Mutating a minibinder against ribosomal protein L10

The target is 50S ribosomal protein L10 from Bacilli.

Target sequence: MSKAIERKQELVNQIAEEIKASSSVLIADYRGLNVAEVTELRNNMRNEGLTFKVYKNSLVRRAMEQAGIEGLDEVLTGPNAFAFSADDAVAPARVLNDFAKTTRKLRTKSWCYRRKSSRSS

Starting binder: PSEREEELDALDELAQAAIREAKRRGYPVELIDAELKPDGSVDIEIIPFGTDEIAPYIREMKRRIREAYEEWLREFRRRRQ

Computed backbone of the complex, before any changes:
Amino acid sequence: MSKAIERKQELVNQIAEEIKASSSVLIADYRGLNVAEVTELRNNMRNEGLTFKVYKNSLVRRAMEQAGIEGLDEVLTGPNAFAFSADDAVAPARVLNDFAKTTRKLRTKSWCYRRKSSRSS
Amino acid sequence: PSEREEELDALDELAQAAIREAKRRGYPVELIDAELKPDGSVDIEIIPFGTDEIAPYIREMKRRIREAYEEWLREFRRRRQ
């Protein structure tokens, strides 16, 4: 059995768990940012308790399938970064919008709400 | 494991080691994927945060991974002859 195949599956599982733990996931095209801009954005995300990661789209697609999320196939093209928020569903959009006011290169492609069930029924 | 799986595992391990070293040295690399194409060629994807500042380092990383893989592959094939 290939260790590379197992490693990719482990990564898919990790991404799926991040998605399941999140109230929202935002997808953005990060190309064109310089090192200083990337560092600032990552710090802003961290200060808001967010995770900001780059993943290969094919692995995210598999992870979303495992997490039961549909409807993102069109946005999972080209280079993407992913912002995960566990608690505040609008925080990724807020952070990116504020960042974009001073850095014109960043493009938000899409975002996916995964509303955790907070109702007991 | 098949020959293809062993080749893929060797390439992947070399790529992962390069990423760990880059991160240890403070380079802002996030993701690497190394693939064996059906025609036998190697495709290496390293995803920096979009900066020309580290492009020479990324090109060198790719070159070193390819060279190490080709050396490993020559030895691997020699052992099976």

All structures and binding outcomes here are in silico predictions, not measurements.

1. Change: G50S. Predicted effect on the binder's hold on the target: tighter. The loop glycine only grazes target L33 and N34. Serine hydrogen-bonds to the L33 backbone and rests against target N34 and V35, which may steady the loop. Binder E45 also gains a salt bridge to target K56. G50S enters the parent sequence.

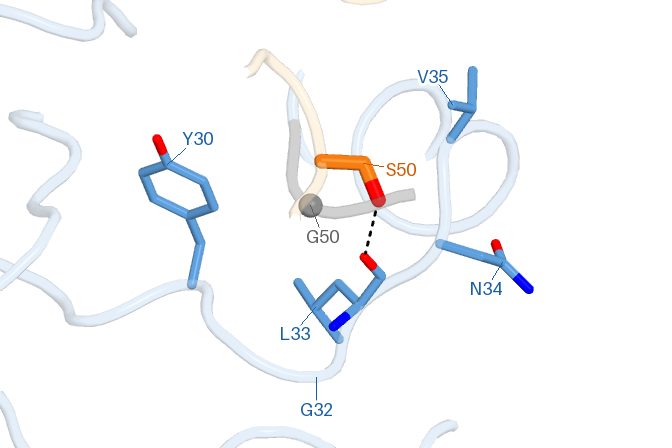
G50S beside target L33, N34 and V35, with the old residue in gray, the new in orange and the target's in blue. Throughout, dashed lines are the polar contacts of just the one model drawn; a bond that most other predictions lack is treated as absent in the text.

2. Following D12F/F49Y, predicted binding is greatly reduced. In the first helix, F12 still touches target A4 and R7 but cannot keep aspartate's salt bridge to R7. In the loop, Y49 gives up phenylalanine's contacts with target V35, V38 and R42 and merely brushes Y30. Either loss could be responsible, and neither mutation is kept.

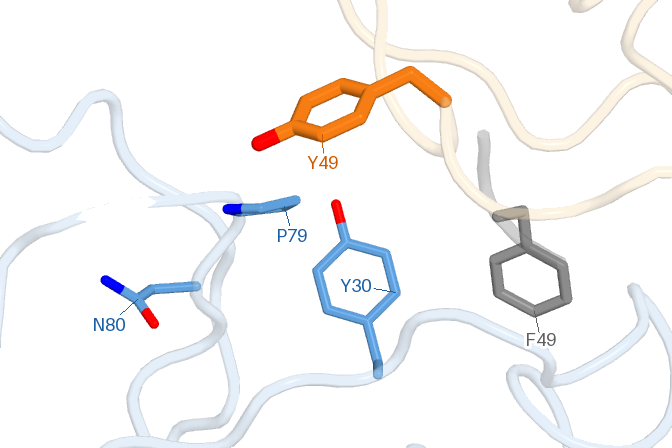
F49Y near target Y30, P79 and N80, with the old binder laid onto the new pose.

3. As for S50H, the binder is predicted to bind worse. Histidine lies against target Y30, R31 and P79, abandoning serine's contacts along L33 to V35, and binder F49 also loses target V35. In this parent sequence, the exchange appears unfavorable. S50 stays.

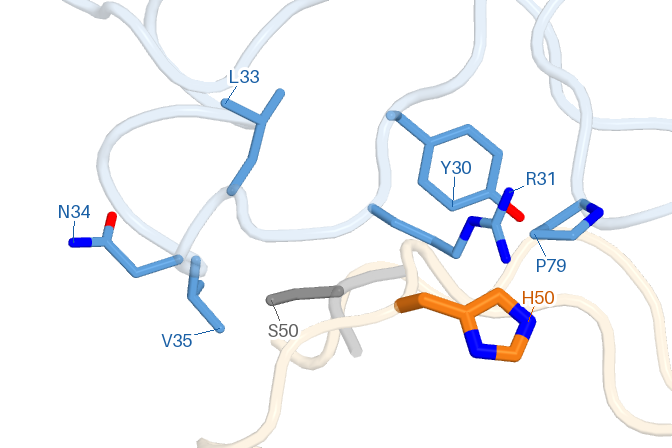
S50H among target Y30, R31, L33, V35 and P79.

4. Change: I47L. Effect on the modelled hold: looser. On the second strand, isoleucine sits against target K56, whereas leucine meets target Y30 and V54. Binder E45 also loses its salt bridge to K56, so the altered branching may disturb how this strand meets the lysine. I47 stays.

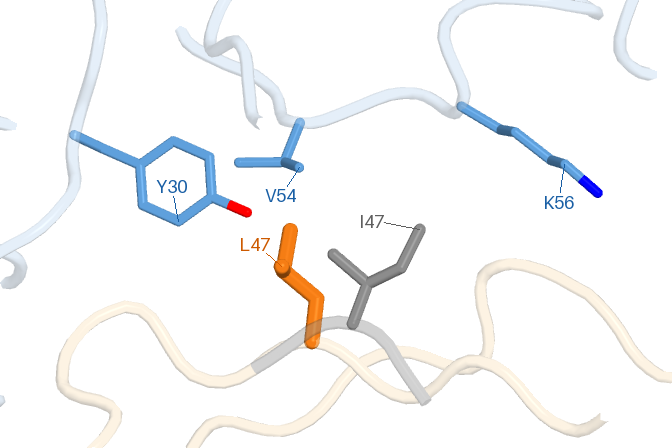
I47L with target Y30, V54 and K56.

5. Following E5K, computed binding is reduced. Both side chains at this first-helix position touch target M1 and S2, so the contacts offer no explanation. A positive charge may be unwelcome near target K3, R7 and K8. E5 is retained.

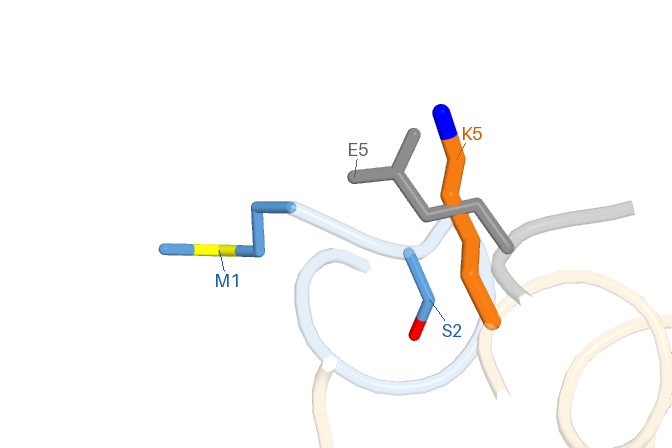
E5K beside target M1 and S2.

6. As for L31Q/S50G, the binder ends up binding worse in the model. On the first strand, Q31 only skims target Y55, where leucine makes firm contact. G50 surrenders the hydrogen bond to the target L33 backbone. That loss fits step 1, though the two effects cannot be separated here. Both mutations are dropped.

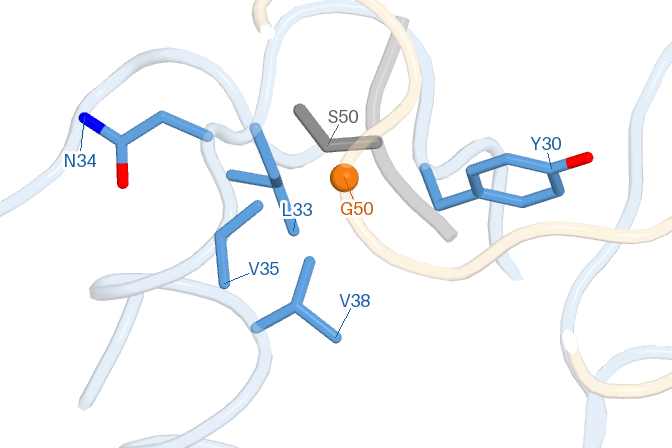
S50G near target L33, N34, V35 and V38.

7. Change: D12S. Predicted effect on the hold: much looser. Serine replaces the salt bridge to target R7 with a hydrogen bond and loses target A4. The binder shifts, and its E30 parts from target R42 and V54. Together with step 2, this suggests that the negative charge at position 12 matters. D12 stays.

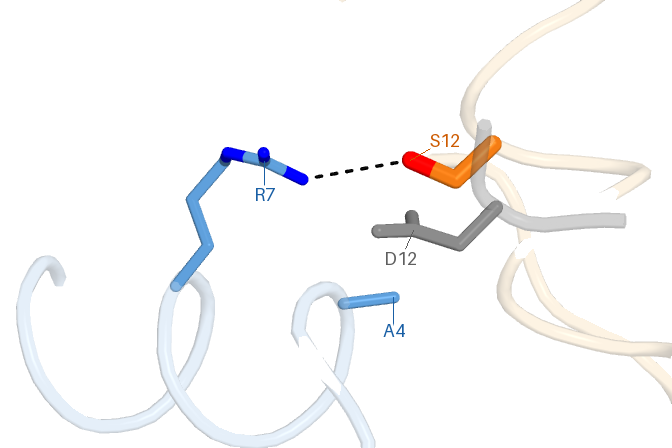
D12S with target A4 and R7.

8. Following L31Q/F49W, predicted binding is reduced. Q31 keeps leucine's contact with target Y55. W49 retains target V38 and R42, leaves V35 and reaches F52, K53 and V54. Nearby, binder T51 loses target R31 and a hydrogen bond to the G32 backbone, which may offset the indole's wider reach. Neither mutation can be singled out, and the parent sequence stands.

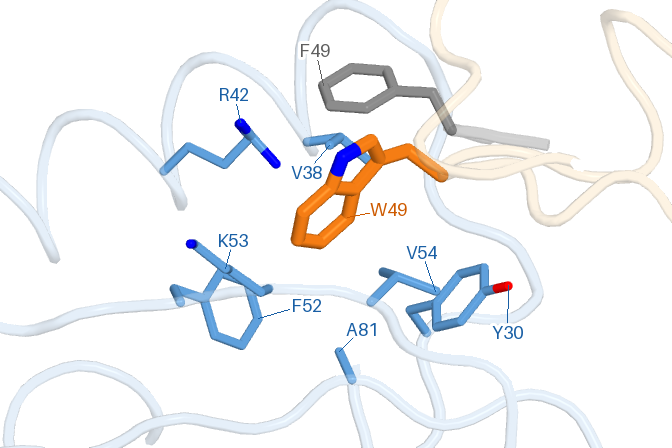
F49W among target V38, R42, F52, K53 and V54.

9. As for E30D/P48R, the binder is predicted to bind far worse. Both strand positions keep their partners: D30 still pairs with target R42 and touches V54, and the R48 backbone still hydrogen-bonds to target Y30. In the loop, however, binder F49 and S50 both lose target V35. This rearrangement may contribute but does not clearly explain so large a drop. The pair is discarded.

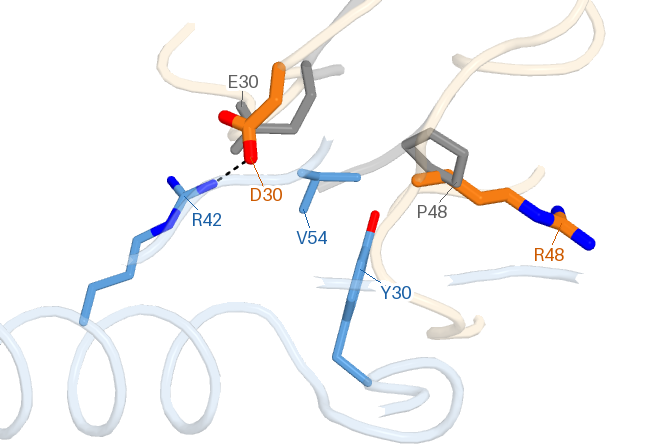
E30D/P48R with target Y30, R42 and V54.

10. Change: P48S/F49W. Effect on the computed hold: tighter. S48 preserves the backbone hydrogen bond to target Y30. W49 leaves target V35 but spans helical V38 and R42 and strand residues F52, K53, V54 and A81. Binder E35 gains a salt bridge to target K8. Removing proline's constraint may help the large ring settle, although serine is not tested alone. Both mutations join the parent sequence.

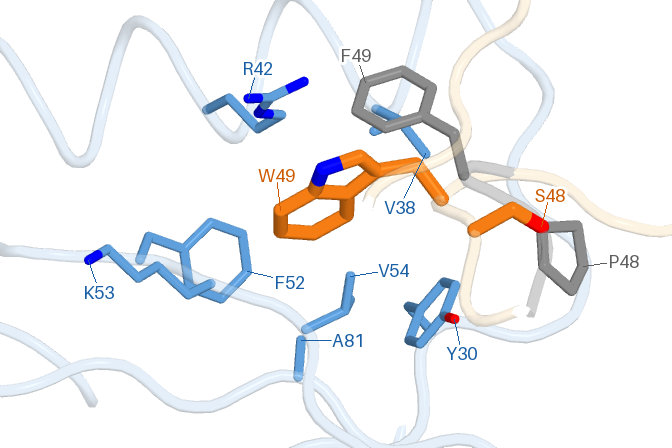
P48S/F49W with target Y30, V38, R42, F52, V54 and A81.

11. Following E30Q/E35P, predicted binding is sharply reduced. The variant cannot be placed reliably on the target, so its contacts are unknown. In the parent sequence, E30 forms a salt bridge with target R42, and E35 with target K8 and K56. Both charges are removed, and proline, lacking a backbone NH, may also distort the first strand. Neither mutation is kept.

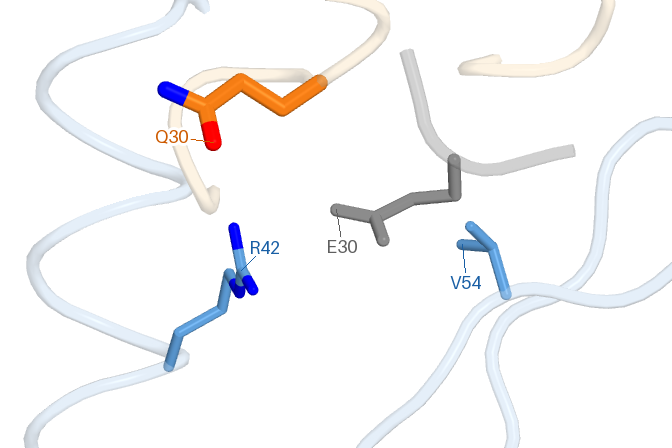
E30Q near target R42 and V54, with the variant laid onto the earlier design's pose.

12. As for S50H, the binder now ends up binding better in the model. In the current loop, serine is only in marginal contact with target Y30, L33 and V35, while histidine settles against V35 and V38. Unlike in step 3, there is no serine hydrogen bond to sacrifice, which may explain the reversal. H50 is carried forward.

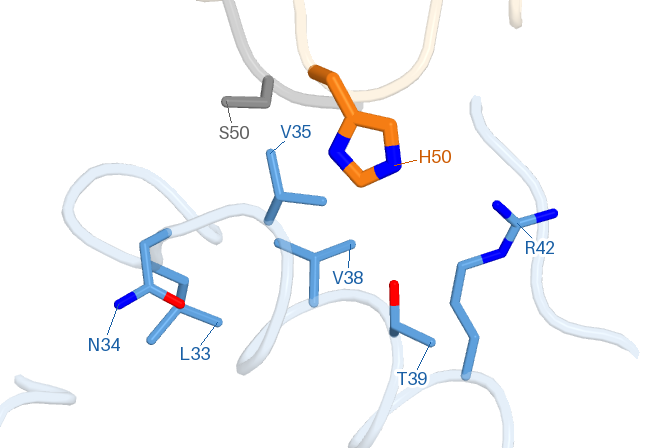
S50H beside target L33, V35, V38 and T39.

13. Change: L31Q/P56D. Predicted effect on the hold: neither appreciably tighter nor looser. Q31 stays against target Y55 and adds hydrogen bonds to the V54 and K56 backbone, perhaps just repaying the cost of taking its amide out of water. Binder position 56, in the second helix, has no lasting target contact as either residue. The parent sequence is unchanged.

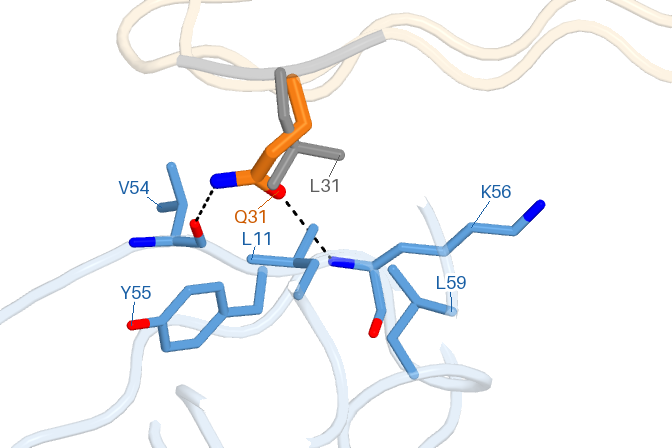
L31Q with target V54, Y55 and K56.

14. Following L8V/E45Q, modelled binding is greatly reduced. In the first helix, leucine covers target A4 and I5, while the shorter valine hardly reaches S2 and A4. Q45 trades the salt bridge to target K56 for a hydrogen bond, and binder E35 loses its bridges to target K8 and K56. Poorer packing and charge pairing may both contribute. The pair is dropped.

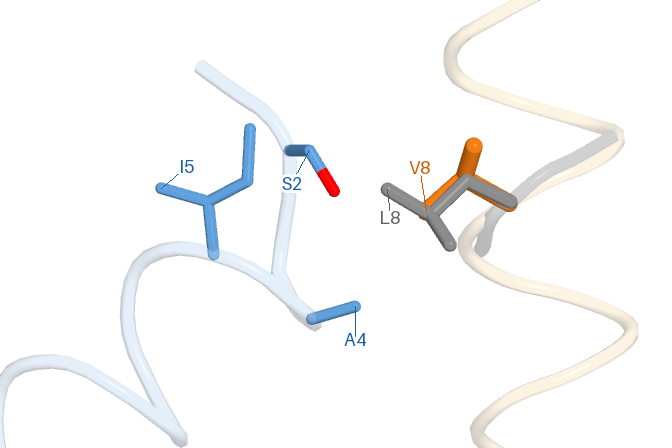
L8V beside target S2, A4 and I5.

15. As for D33E, the binder is expected to bind worse. Aspartate on the first strand pairs with target K8 and K56. The longer glutamate still touches K56 but pairs with target R7 instead, and binder E35 also loses its bridge to K8. Charge is conserved, so its placement seems to matter. D33 stays.

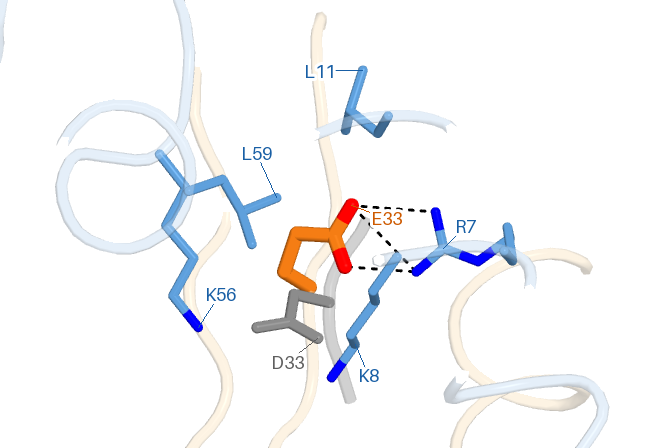
D33E among target R7, K8 and K56.

16. Change: E45L/E53T. Effect on the predicted hold: looser. L45 lies along target K56 but cannot form glutamate's salt bridge. In the second helix, the shorter T53 nearly loses touch with target V35. As in step 14, the missing charge at position 45 is a plausible cause but is not isolated. Both glutamates remain.

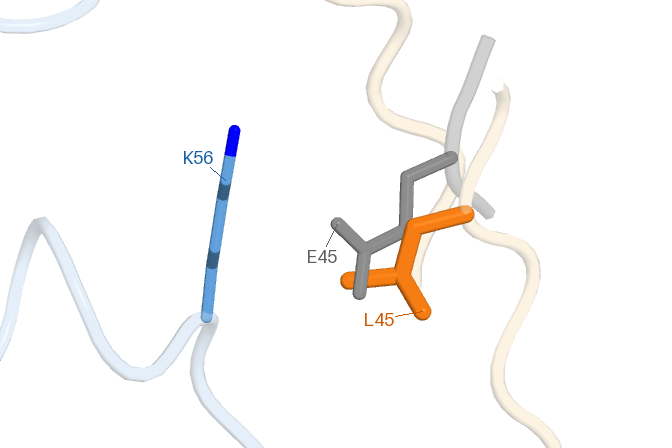
E45L beside target K56.

17. Following E5H/W49F, computed binding is reduced. H5 touches target S2 as glutamate does, and F49 meets the same target residues as tryptophan, so the contacts do not account for the result. The smaller ring may fill the site less well, or the lost charge at position 5 may matter. The parent sequence stands.

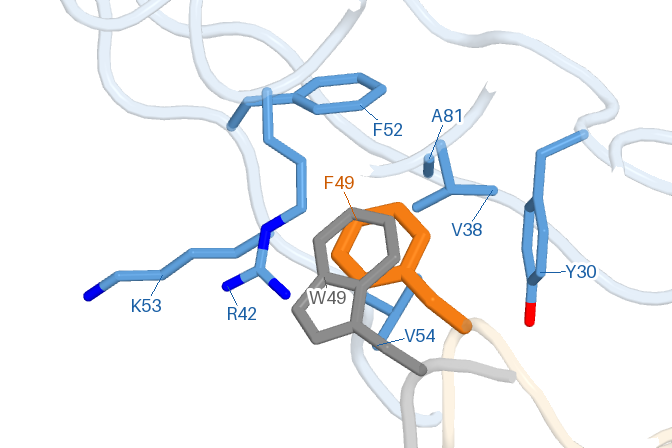
W49F among target Y30, V38, R42, F52, V54 and A81.

18. As for E53K, the binder ends up with worse predicted binding. Both side chains rest on target V35, so contacts alone give no reason. Charge reversal may be unfavorable against a target face rich in lysine and arginine. E53 stays.

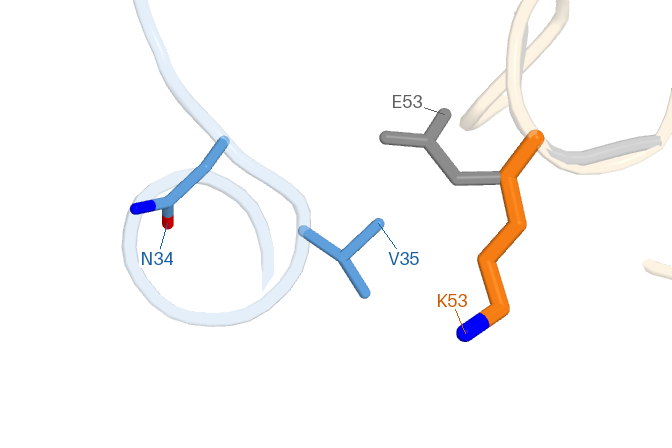
E53K beside target N34 and V35.

The best design comes from step 12 and carries P48S/F49W/G50H relative to the start. It is predicted to bind far better than the starting binder, with a confidently modelled interface.

Final sequence: PSEREEELDALDELAQAAIREAKRRGYPVELIDAELKPDGSVDIEIISWHTDEIAPYIREMKRRIREAYEEWLREFRRRRQ

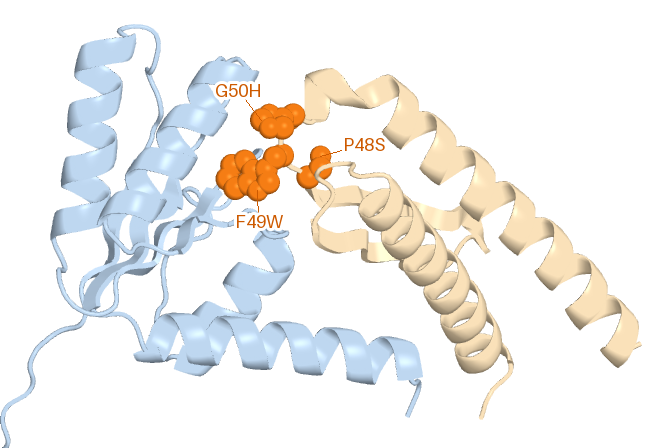
The final complex, with the target in pale blue, the binder in pale orange and side chains that differ from the start as orange spheres.

The predictions favor a binder that combines an aromatic loop with well-placed acids. In the loop, binder W49 occupies the site lined by target Y30, V38, R42, F52 to V54 and A81, next to S48, whose backbone bonds to Y30. Binder H50 covers target V35 and V38, but helps only in the S48/W49 setting. Alongside P48/F49, serine is preferred there.

Among the acids, binder D12 pairs with target R7, binder D33 and E35 with target K8 and K56, and binder E45 with K56. Binder D9, never mutated, hydrogen-bonds to target S2 and the backbone of K3 and A4. Aliphatic side chains complete the interface: binder L8 against target A4 and I5, and binder I47 across target V54 to K56. Binder L31 meets target Y55, though glutamine appears tolerable there in the final background.

The predictions disfavor removing the charge of binder D12, lengthening D33, replacing I47 with leucine, and placing lysine at position 5 or 53. On the weaker evidence of paired mutations, they also argue against tyrosine at 49, arginine at 48, proline at 35, a shorter residue at 8, changes to E30 and a neutral residue at 45.